# An antibody Fv against an HTH cro/C1-type domain-containing protein

Target sequence: MNRIKEVLESKGISQTWLAKQLGKSFCMVNAYACNRRQPNLELLFEIAKILEVDVKELIESKEEK

Starting Fv: VH: QVQLQESGPGLVKPSQTLSLTCSFSGFPLNNEEEAVGWIRQPSGKGLEWLAHIDYDDNKQYNPSLKSRLTISKDTSKNQVSLKITSVTAADTAVYFCARLNDADANIDDWGQGTLVTVSS VL: DIQMTQSTSSLSASVGDRVTITCRASQDIDKMVSWYQQKPGKAVKLLIYYASTLQSGVPSRFSGSGSGTDYTLTISSLQQEDFATYFCLQMYGSTLTFGQGTKLEIK

A model of the two together, with the target as the first chain:
């Protein structure tokens, strides 16, 4: 599970804006934000860099199994 | 050119594990936009998404069935497999393999489906 | 989970009719709906995605529209080969969910 949607909402950043920064379709970014897909590690670090957060902020840190 | 073909046992006894294999061709499952998944349809009923897997081995399961489902892939054979444990009559359905295109939010290619009947 | 409702399970029509099939989402899905045609003995076929985009190779008599929670598939002049079951799919939430389907039958 990732926290991309939560971080975007907390910063007031749209999924559309993030999609433009990544060079991806809105639908693809929505799939990541809604956890229908998971970014690979390289993409996760790129998202963290763009959003100016520690990559740990994008990862579910609670009772993950 | 894109083809997906389901293979399954036809008949499975209750409490056993149902195993399905999808063999696909015409695309290599090697980019982030695509995933391969399973959808089923009980006779006279609607469609139910079960699971999908992508090129990077990320998996997603229908939460209502997650405890009984295992999806896996063998990229060297262009195959995706699904296992459903502890089957009952409620698992009798036509099982479809399909290609998901997340960049466009659709399912753009489907297999013809294979019937699996759970019966003693 | 996002529920997709096709309130009409069966619809009778004649060749040449204009047919509209509706699908309602339990929440706003931002046009992330697609429409499919199912015929016995044939692979399921994608018709429309992202609410209104026509899939390559699909006849132009098929069209889609809608926004928010309400979406429609329209067949402008029904042909003999269009008698089939039609269903919608949402790919916006964390799961994929289908409408129940609408069977289009010869009157």
């Amino acid at each position: 599970m990732n926290r991309i949607k939560e971080v975007l909402e907390s910063k007031g950043i749209s999924q559309t804006w993030l999609a433009k920064q990544l060079g991806k379709s809105f639908c693809m970014v929505n799939a990541y934000a809604c956890n229908r897909r998971q970014p690979n590690l390289e993409l996760l670090f790129e998202i963290a860099k763009i959003l100016e957060v520690d990559v740990k902020e994008l990862i579910e840190s609670k009772e993950e199994k | 050119q894109v083809q997906l073909q389901e293979s399954g046992p036809g008949l499975v006894k209750p409490s056993q594990t149902l195993s399905l294999t999808c063999s696909f061709s015409g695309f290599p499952l090697n980019n982030e936009e695509e995933a391969v998944g399973w959808i089923r349809q009980p006779s006279g009923k609607g469609l139910e998404w079960l699971a999908h897997i992508d090129y990077d081995d990320n998996k997603q399961y229908n939460p209502s069935l997650k405890s009984r489902l295992t999806i896996s892939k063998d990229t060297s054979k262009n195959q995706v497999s699904l296992k459903i444990t502890s089957v009952t009559a409620a698992d009798t359905a036509v099982y479809f393999c399909a290609r998901l295109n997340d960049a466009d939010a659709n399912i753009d290619d489907w297999g013809q489906g294979t019937l699996v009947t759970v019966s003693s | 989970d996002i529920q997709m409702t096709q309130s009409t399970s069966s619809l009778s029509a004649s060749v040449g009719d204009r047919v509209t099939i509706t699908c309602r989402a339990s929440q706003d899905i931002d046009k992330m709906v697609s429409w499919y045609q199912q015929k016995p003995g044939k692979a399921v076929k994608l018709l429309i995605y992202y609410a209104s985009t026509l899939q390559s190779g699909v006849p132009s008599r098929f069209s889609g529209s809608g926004s928010g929670t309400d979406y429609t598939l329209t067949i402008s002049s029904l042909q003999q080969e269009d008698f089939a079951t039609y269903f919608c799919l949402q790919m916006y939430g964390s799961t994929l969910t289908f409408g129940q389907g609408t069977k289009l039958e010869i009157k």

## The site

The Fv was modelled against an HTH cro/C1-type domain-containing protein, on a helical stretch running from target Phe26 to Cys34. Target loop residues flanked it, with Lys24 and Ser25 on one side and Asn35, Arg36, Arg37 and Gln38 on the other. The site thus combined a nonpolar patch (Phe26, Cys27 and Met28) with positively charged edges.

All structures and effects on binding described here were computed, not measured. Residues are numbered sequentially along each chain, not by an antibody scheme. Each variant was made from the incumbent, the best design up to that point, and compared with it.

## Heavy-chain loops and CDR-L3

The variant with heavy-chain p.Tyr55Leu and p.Ala105Phe showed greatly reduced predicted binding. Tyr55, in CDR-H2, had only grazed target Asn40, while Ala105, in CDR-H3, had rested against target Cys27. The variant could not be placed reliably on the target. A phenyl ring may have been too large for the space beside the helix, although the loss of the tyrosine could also have contributed.

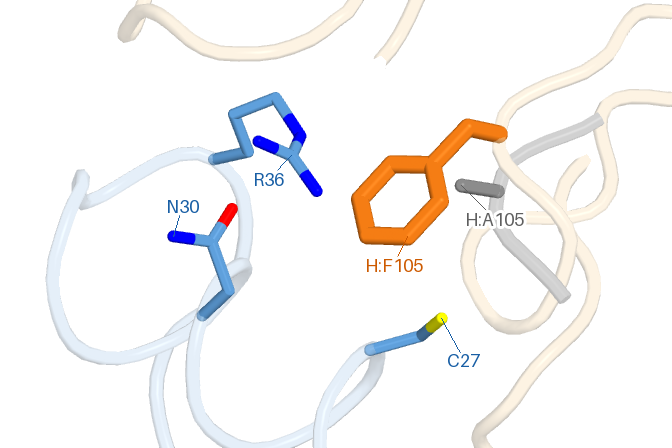
Heavy-chain p.Ala105Phe, with the old side chain in gray, the new one in orange, and target Cys27, Asn30 and Arg36 in blue. Throughout, dashed lines are the polar contacts of just the one model drawn; the text goes by what most predictions agree on, which may be fewer bonds.

With light-chain p.Ser94Pro, binding was expected to stay about level with the incumbent. Serine and proline both made only glancing contact with target Cys34 and Arg36 from this CDR-L3 position. Elsewhere, heavy-chain His52 traded its hydrogen bond to the backbone of target Arg36 for packing against that residue. Light-chain Tyr92 lost its backbone hydrogen bond to the same arginine, and heavy-chain Glu32 came off target Met28. The loop apparently tolerated the rigid proline, but the substitution was not kept.

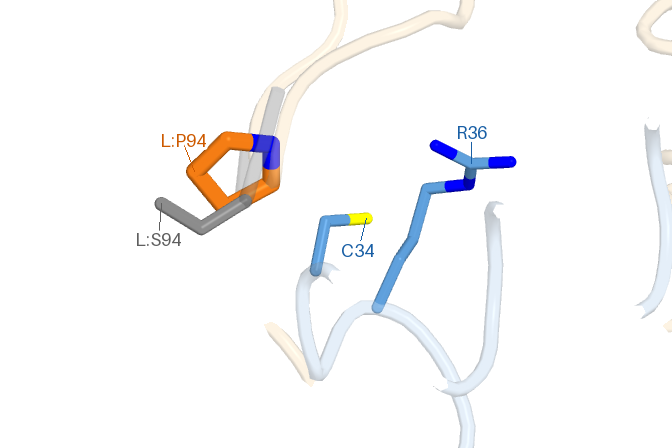
Light-chain p.Ser94Pro beside target Cys34 and Arg36.

For heavy-chain p.Asp102Glu, the prediction was much weaker binding. Asp102, in CDR-H3, had nestled against target Met28, Ala31 and Arg37 and formed a salt bridge with that arginine. With glutamate, no dependable model of the complex emerged. Glutamate keeps the charge and adds a methylene group, which suggested that the carboxylate had to sit at a particular distance from the backbone.

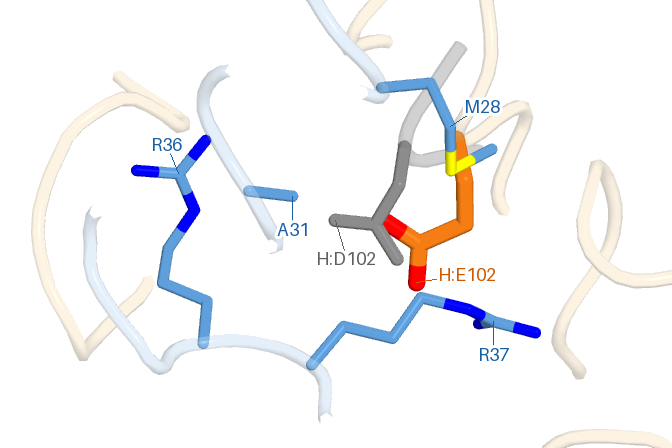
Heavy-chain p.Asp102Glu among target Met28, Ala31, Arg36 and Arg37.

Grafting light-chain p.Gly93Asp and p.Ser94Asn onto the incumbent was predicted to loosen its grip severely. Gly93 had made a backbone hydrogen bond to target Arg36, with Ser94 at the fringe of the site, and the variant had no well-defined position on the target. An aspartate near an arginine can look attractive, but glycine fits tight spaces and backbone angles that other residues cannot. Losing that fit was one possible cause, though the pair did not isolate it.

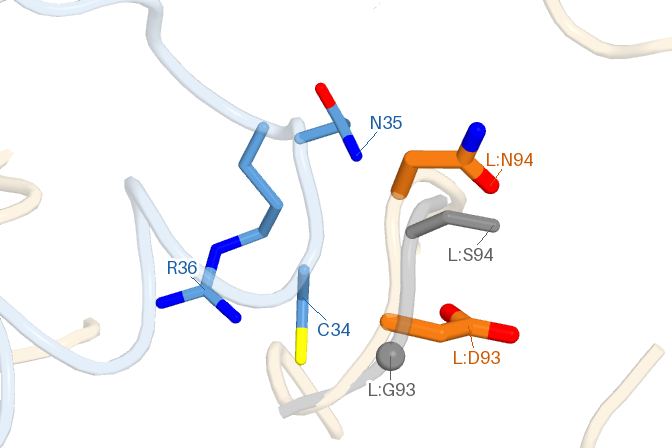
Light-chain p.Gly93Asp and p.Ser94Asn near target Cys34, Asn35 and Arg36.

The variant combining heavy-chain p.Ala103Met with light-chain p.Gly93Thr showed far lower computed binding. Both original residues had made backbone hydrogen bonds, Ala103 to target Ser25 and Gly93 to target Arg36. The new complex was too uncertain for contacts to be assigned. Such bonds need a close approach, which a larger side chain at either position might have blocked.

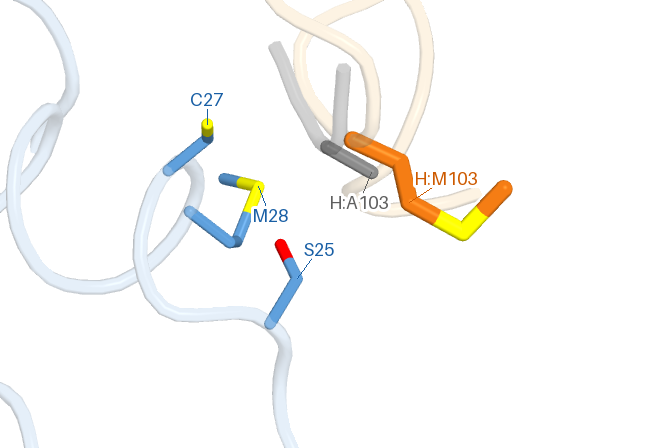
Heavy-chain p.Ala103Met laid onto the earlier design's pose, with target Ser25, Cys27 and Met28.

Once heavy-chain p.Ala103Val and light-chain p.Gly93Asp were introduced, binding was expected to fall far below that of the incumbent. The same backbone bonds to target Ser25 and Arg36 were at stake, and again no convincing arrangement was found. Valine is smaller than methionine but branches close to the backbone, so it could still have caused crowding. Alternatively, losing the glycine may have been enough in both variants.

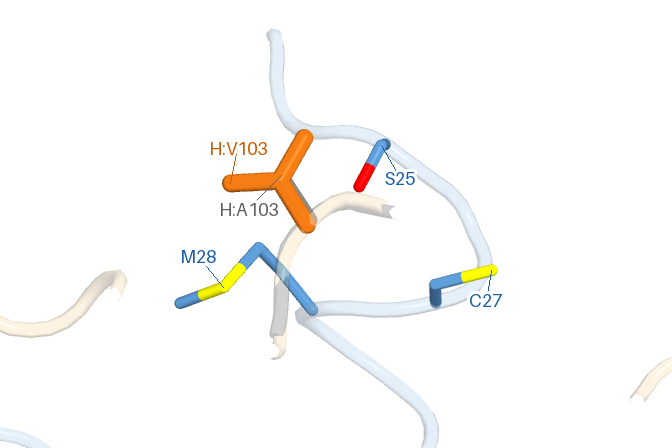
Heavy-chain p.Ala103Val beside target Ser25, Cys27 and Met28.

## The Phe26 patch and Gln38

For light-chain p.Met32Val, the prediction was stronger binding, and this variant replaced the starting design as the incumbent. Met32, in CDR-L1, had lain across target Phe26, Cys27 and Asn30. Valine kept the contacts with Phe26 and Cys27 and gave up Asn30, while light-chain Tyr92 gained packing against target Phe26. A compact hydrophobic residue may have let the neighbouring loops settle better around this patch. The other shifts, at heavy-chain His52 and Glu32 and the light-chain Tyr92 hydrogen bond, matched those of the neutral proline variant and so seemed unlikely to explain the gain.

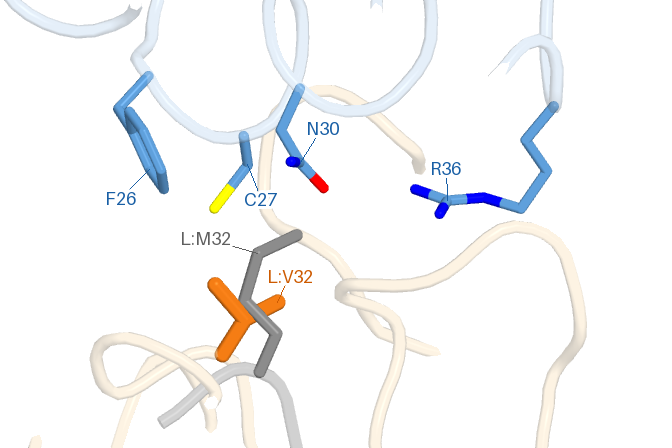
Light-chain p.Met32Val with target Phe26, Cys27, Asn30 and Arg36.

Adding light-chain p.Tyr92Phe and p.Ser94Asn loosened the new incumbent's modelled grip. Phenylalanine lay against target Phe26 and Asn30 just as tyrosine had, and Asn94, like serine, only brushed target Cys34 and Arg36. The contacts did not explain the decline, which could have come from the missing hydroxyl, the new amide or both.

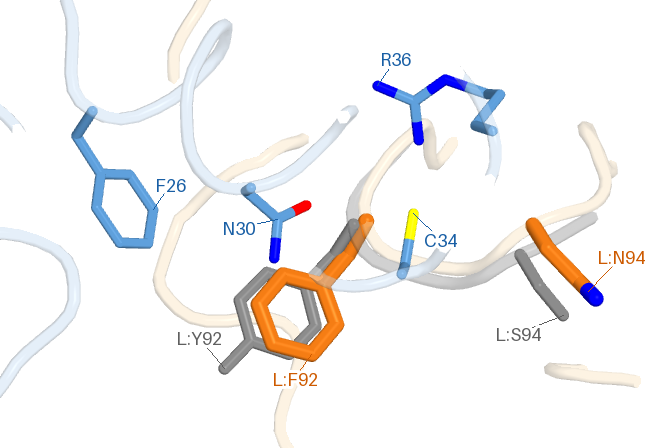
Light-chain p.Tyr92Phe and p.Ser94Asn with target Phe26, Asn30, Cys34 and Arg36.

The variant with heavy-chain p.Asn58Gln and light-chain p.Val32Ala showed reduced predicted binding. In the incumbent, Asn58 of CDR-H2 had simply packed against target Gln38, and glutamine added a hydrogen bond to that residue's backbone. Ala32, however, made no lasting contact where valine had reached target Phe26 and Cys27. At target Arg36, light-chain Tyr92 regained its backbone bond and heavy-chain His52 lost its packing. The lost hydrophobic contact at position 32 probably outweighed any benefit from the glutamine.

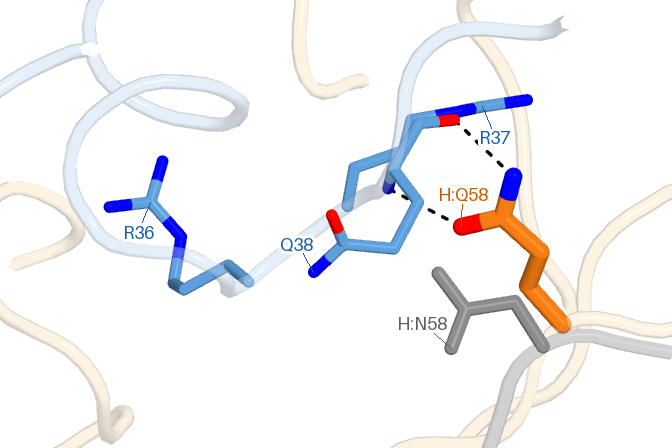
Heavy-chain p.Asn58Gln beside target Arg36, Arg37 and Gln38.

## Around the arginine loop

With heavy-chain p.Asp102Met, binding was expected to drop steeply. In the incumbent, Asp102 had formed salt bridges with target Arg36 and Arg37, besides packing against target Met28, Ala31 and Arg37. The methionine variant gave no trustworthy complex. Methionine can pack but cannot pair with a charge, and together with the glutamate result this pointed to a need for a side chain both short and acidic.

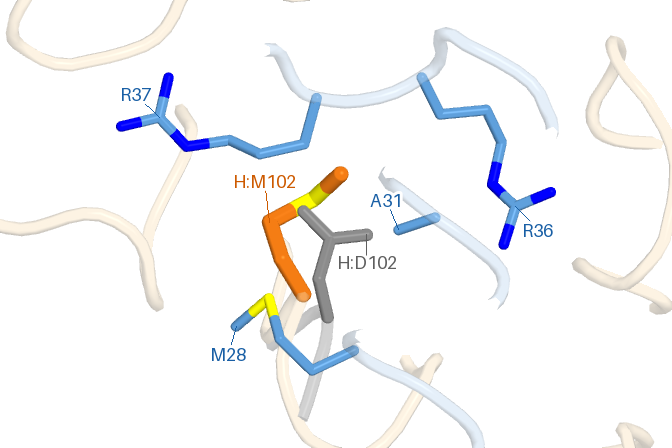
Heavy-chain p.Asp102Met among target Met28, Ala31, Arg36 and Arg37.

For light-chain p.Leu96Val, the prediction was weaker binding. Leu96, in CDR-L3, had pressed against target Arg36, which the shorter valine scarcely reached. Arginine has a hydrocarbon stem as well as a charged tip, and leucine's extra length appeared to give it useful nonpolar support.

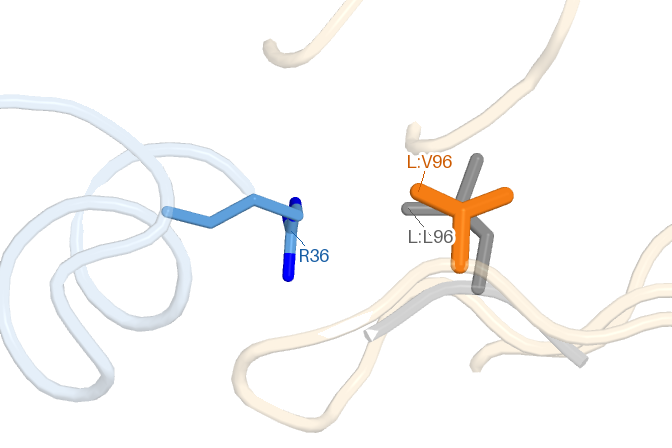
Light-chain p.Leu96Val next to target Arg36.

Grafting heavy-chain p.Glu32Trp and p.Asp54Tyr onto the incumbent greatly loosened its predicted grip. Glu32, in CDR-H1, had made a salt bridge with target Lys24, a hydrogen bond to target Tyr32 and a backbone hydrogen bond to target Arg37. Asp54, in CDR-H2, had packed against Arg37 and paired with its charge. With the aromatic residues, the binding mode was unresolved. Lost charge pairing and added bulk were both plausible causes, at either position.

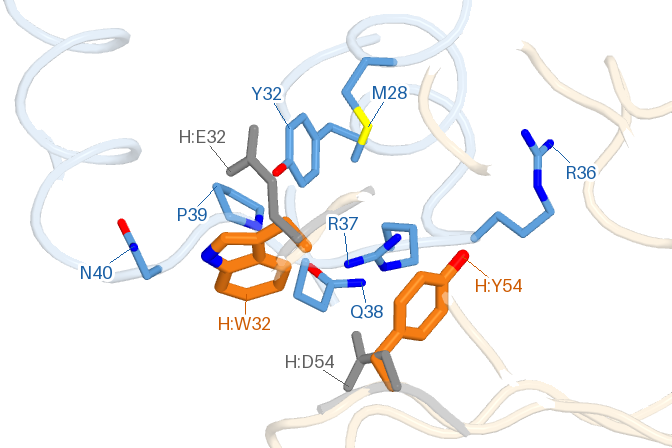
Heavy-chain p.Glu32Trp and p.Asp54Tyr laid onto the earlier design's pose, with target Met28, Tyr32 and Arg36 through Asn40.

## The helix face and its flanks

The light-chain p.Tyr50Trp variant showed reduced binding in the model. Both rings at this CDR-L2 position lay against target Cys27, so the contacts offered no clear reason. The larger indole gained no new partner for its extra surface.

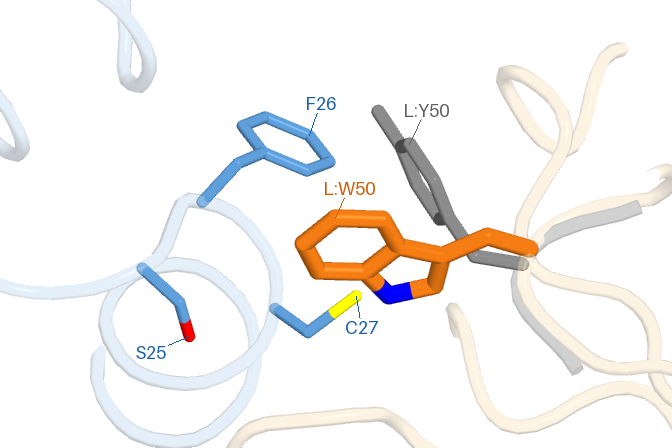
Light-chain p.Tyr50Trp beside target Ser25, Phe26 and Cys27.

Once heavy-chain p.Glu33Tyr and light-chain p.Gly93Tyr were introduced, binding was expected to decrease sharply. Glu33 had only skimmed target Met28 and Arg37, whereas Gly93 had supplied its backbone bond to target Arg36. As with every other variant lacking that glycine, no reliable placement was obtained. Crowding at position 93 was a reasonable suspicion, although removing an acid near a basic site might also have hurt.

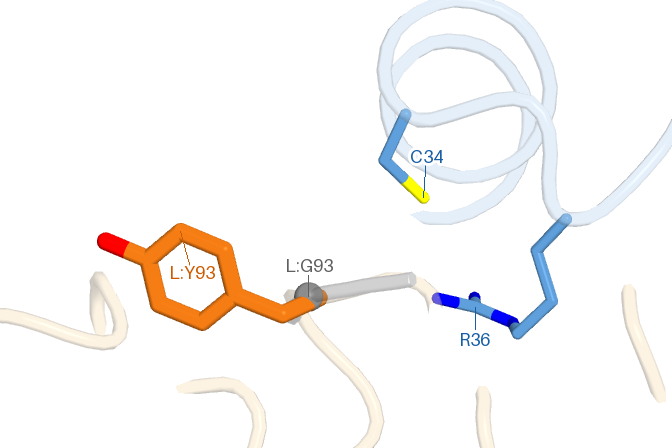
Light-chain p.Gly93Tyr laid onto the earlier design's pose, with target Cys34 and Arg36.

For heavy-chain p.Asn58Gln with light-chain p.Asp30Gln, the prediction was enhanced binding, and both substitutions joined the incumbent. Gln58 again kept the packing against target Gln38 and added a hydrogen bond to its backbone, this time with light-chain Val32 still present. Gln30, in CDR-L1, lay against target Phe26 as aspartate had. At target Arg37, heavy-chain Glu34 gained a backbone hydrogen bond, while heavy-chain Asp102 lost its packing but kept its salt bridge. Longer reach at position 58 and a neutral neighbour for the aromatic ring could each have helped, but neither was tested alone.

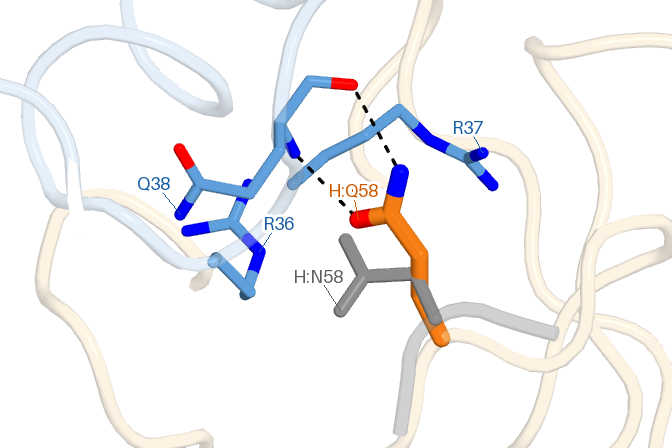
Heavy-chain p.Asn58Gln with target Arg36, Arg37 and Gln38.

Adding heavy-chain p.Asp104Val and light-chain p.Tyr92Glu was predicted to loosen that incumbent's grip drastically. Position 104 stayed at the margin of target Cys27. Tyr92 had packed against target Asn30 and made a backbone hydrogen bond to it, whereas glutamate offered a hydrogen bond without the packing. Light-chain Val32 also lost its packing with target Cys27, as did heavy-chain His52 with target Arg36. The aromatic ring may have supported the surrounding interface, though an effect of Val104 on CDR-H3 could not be excluded.

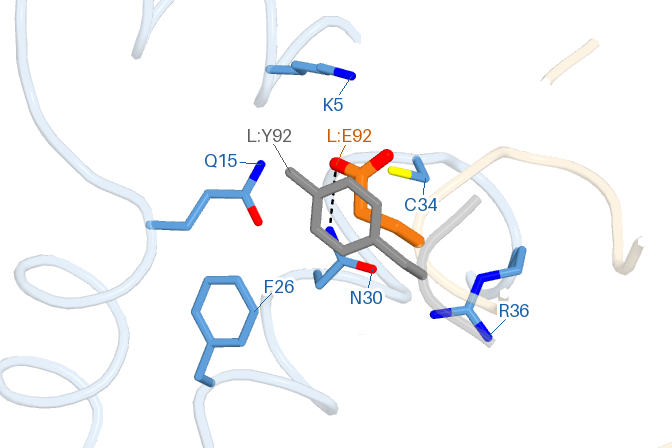
Light-chain p.Tyr92Glu with target residues including Phe26, Asn30, Cys34 and Arg36.

## The whole interface

The best design carried light-chain p.Met32Val and p.Asp30Gln and heavy-chain p.Asn58Gln. Its predicted binding was far better than that of the starting Fv, and its interface was modelled with confidence.

Final Fv: VH: QVQLQESGPGLVKPSQTLSLTCSFSGFPLNNEEEAVGWIRQPSGKGLEWLAHIDYDDQKQYNPSLKSRLTISKDTSKNQVSLKITSVTAADTAVYFCARLNDADANIDDWGQGTLVTVSS VL: DIQMTQSTSSLSASVGDRVTITCRASQDIQKVVSWYQQKPGKAVKLLIYYASTLQSGVPSRFSGSGSGTDYTLTISSLQQEDFATYFCLQMYGSTLTFGQGTKLEIK

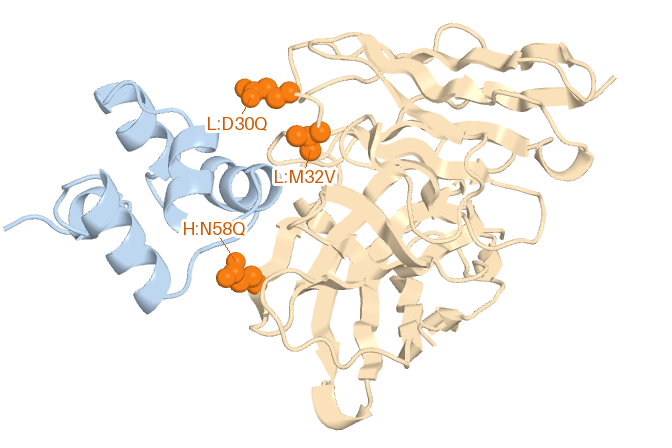
The whole final complex, with the target in pale blue, the binder in pale orange and the side chains that differ from the start as orange spheres.

The predictions favored acidic partners for the target's basic residues: heavy-chain Asp102 for Arg36 and Arg37, heavy-chain Asp54 for Arg37, and heavy-chain Glu32 for Lys24. The evidence was clearest at position 102, where even glutamate fared badly. Along the same target loop, they favored enough reach to make contact, with light-chain Leu96 against Arg36 and, less certainly, heavy-chain Gln58 at Gln38.

Over target Phe26, Cys27 and Asn30, the preferred light-chain surface had valine at 32 (methionine seemingly being too long and alanine too short), tyrosines at 50 and 92, and possibly a neutral glutamine at 30. The predictions argued against trading the interface acids for bulky uncharged residues. They also favored leaving light-chain Gly93 and heavy-chain Ala103 and Ala105 small, although each of these was only ever enlarged alongside another substitution.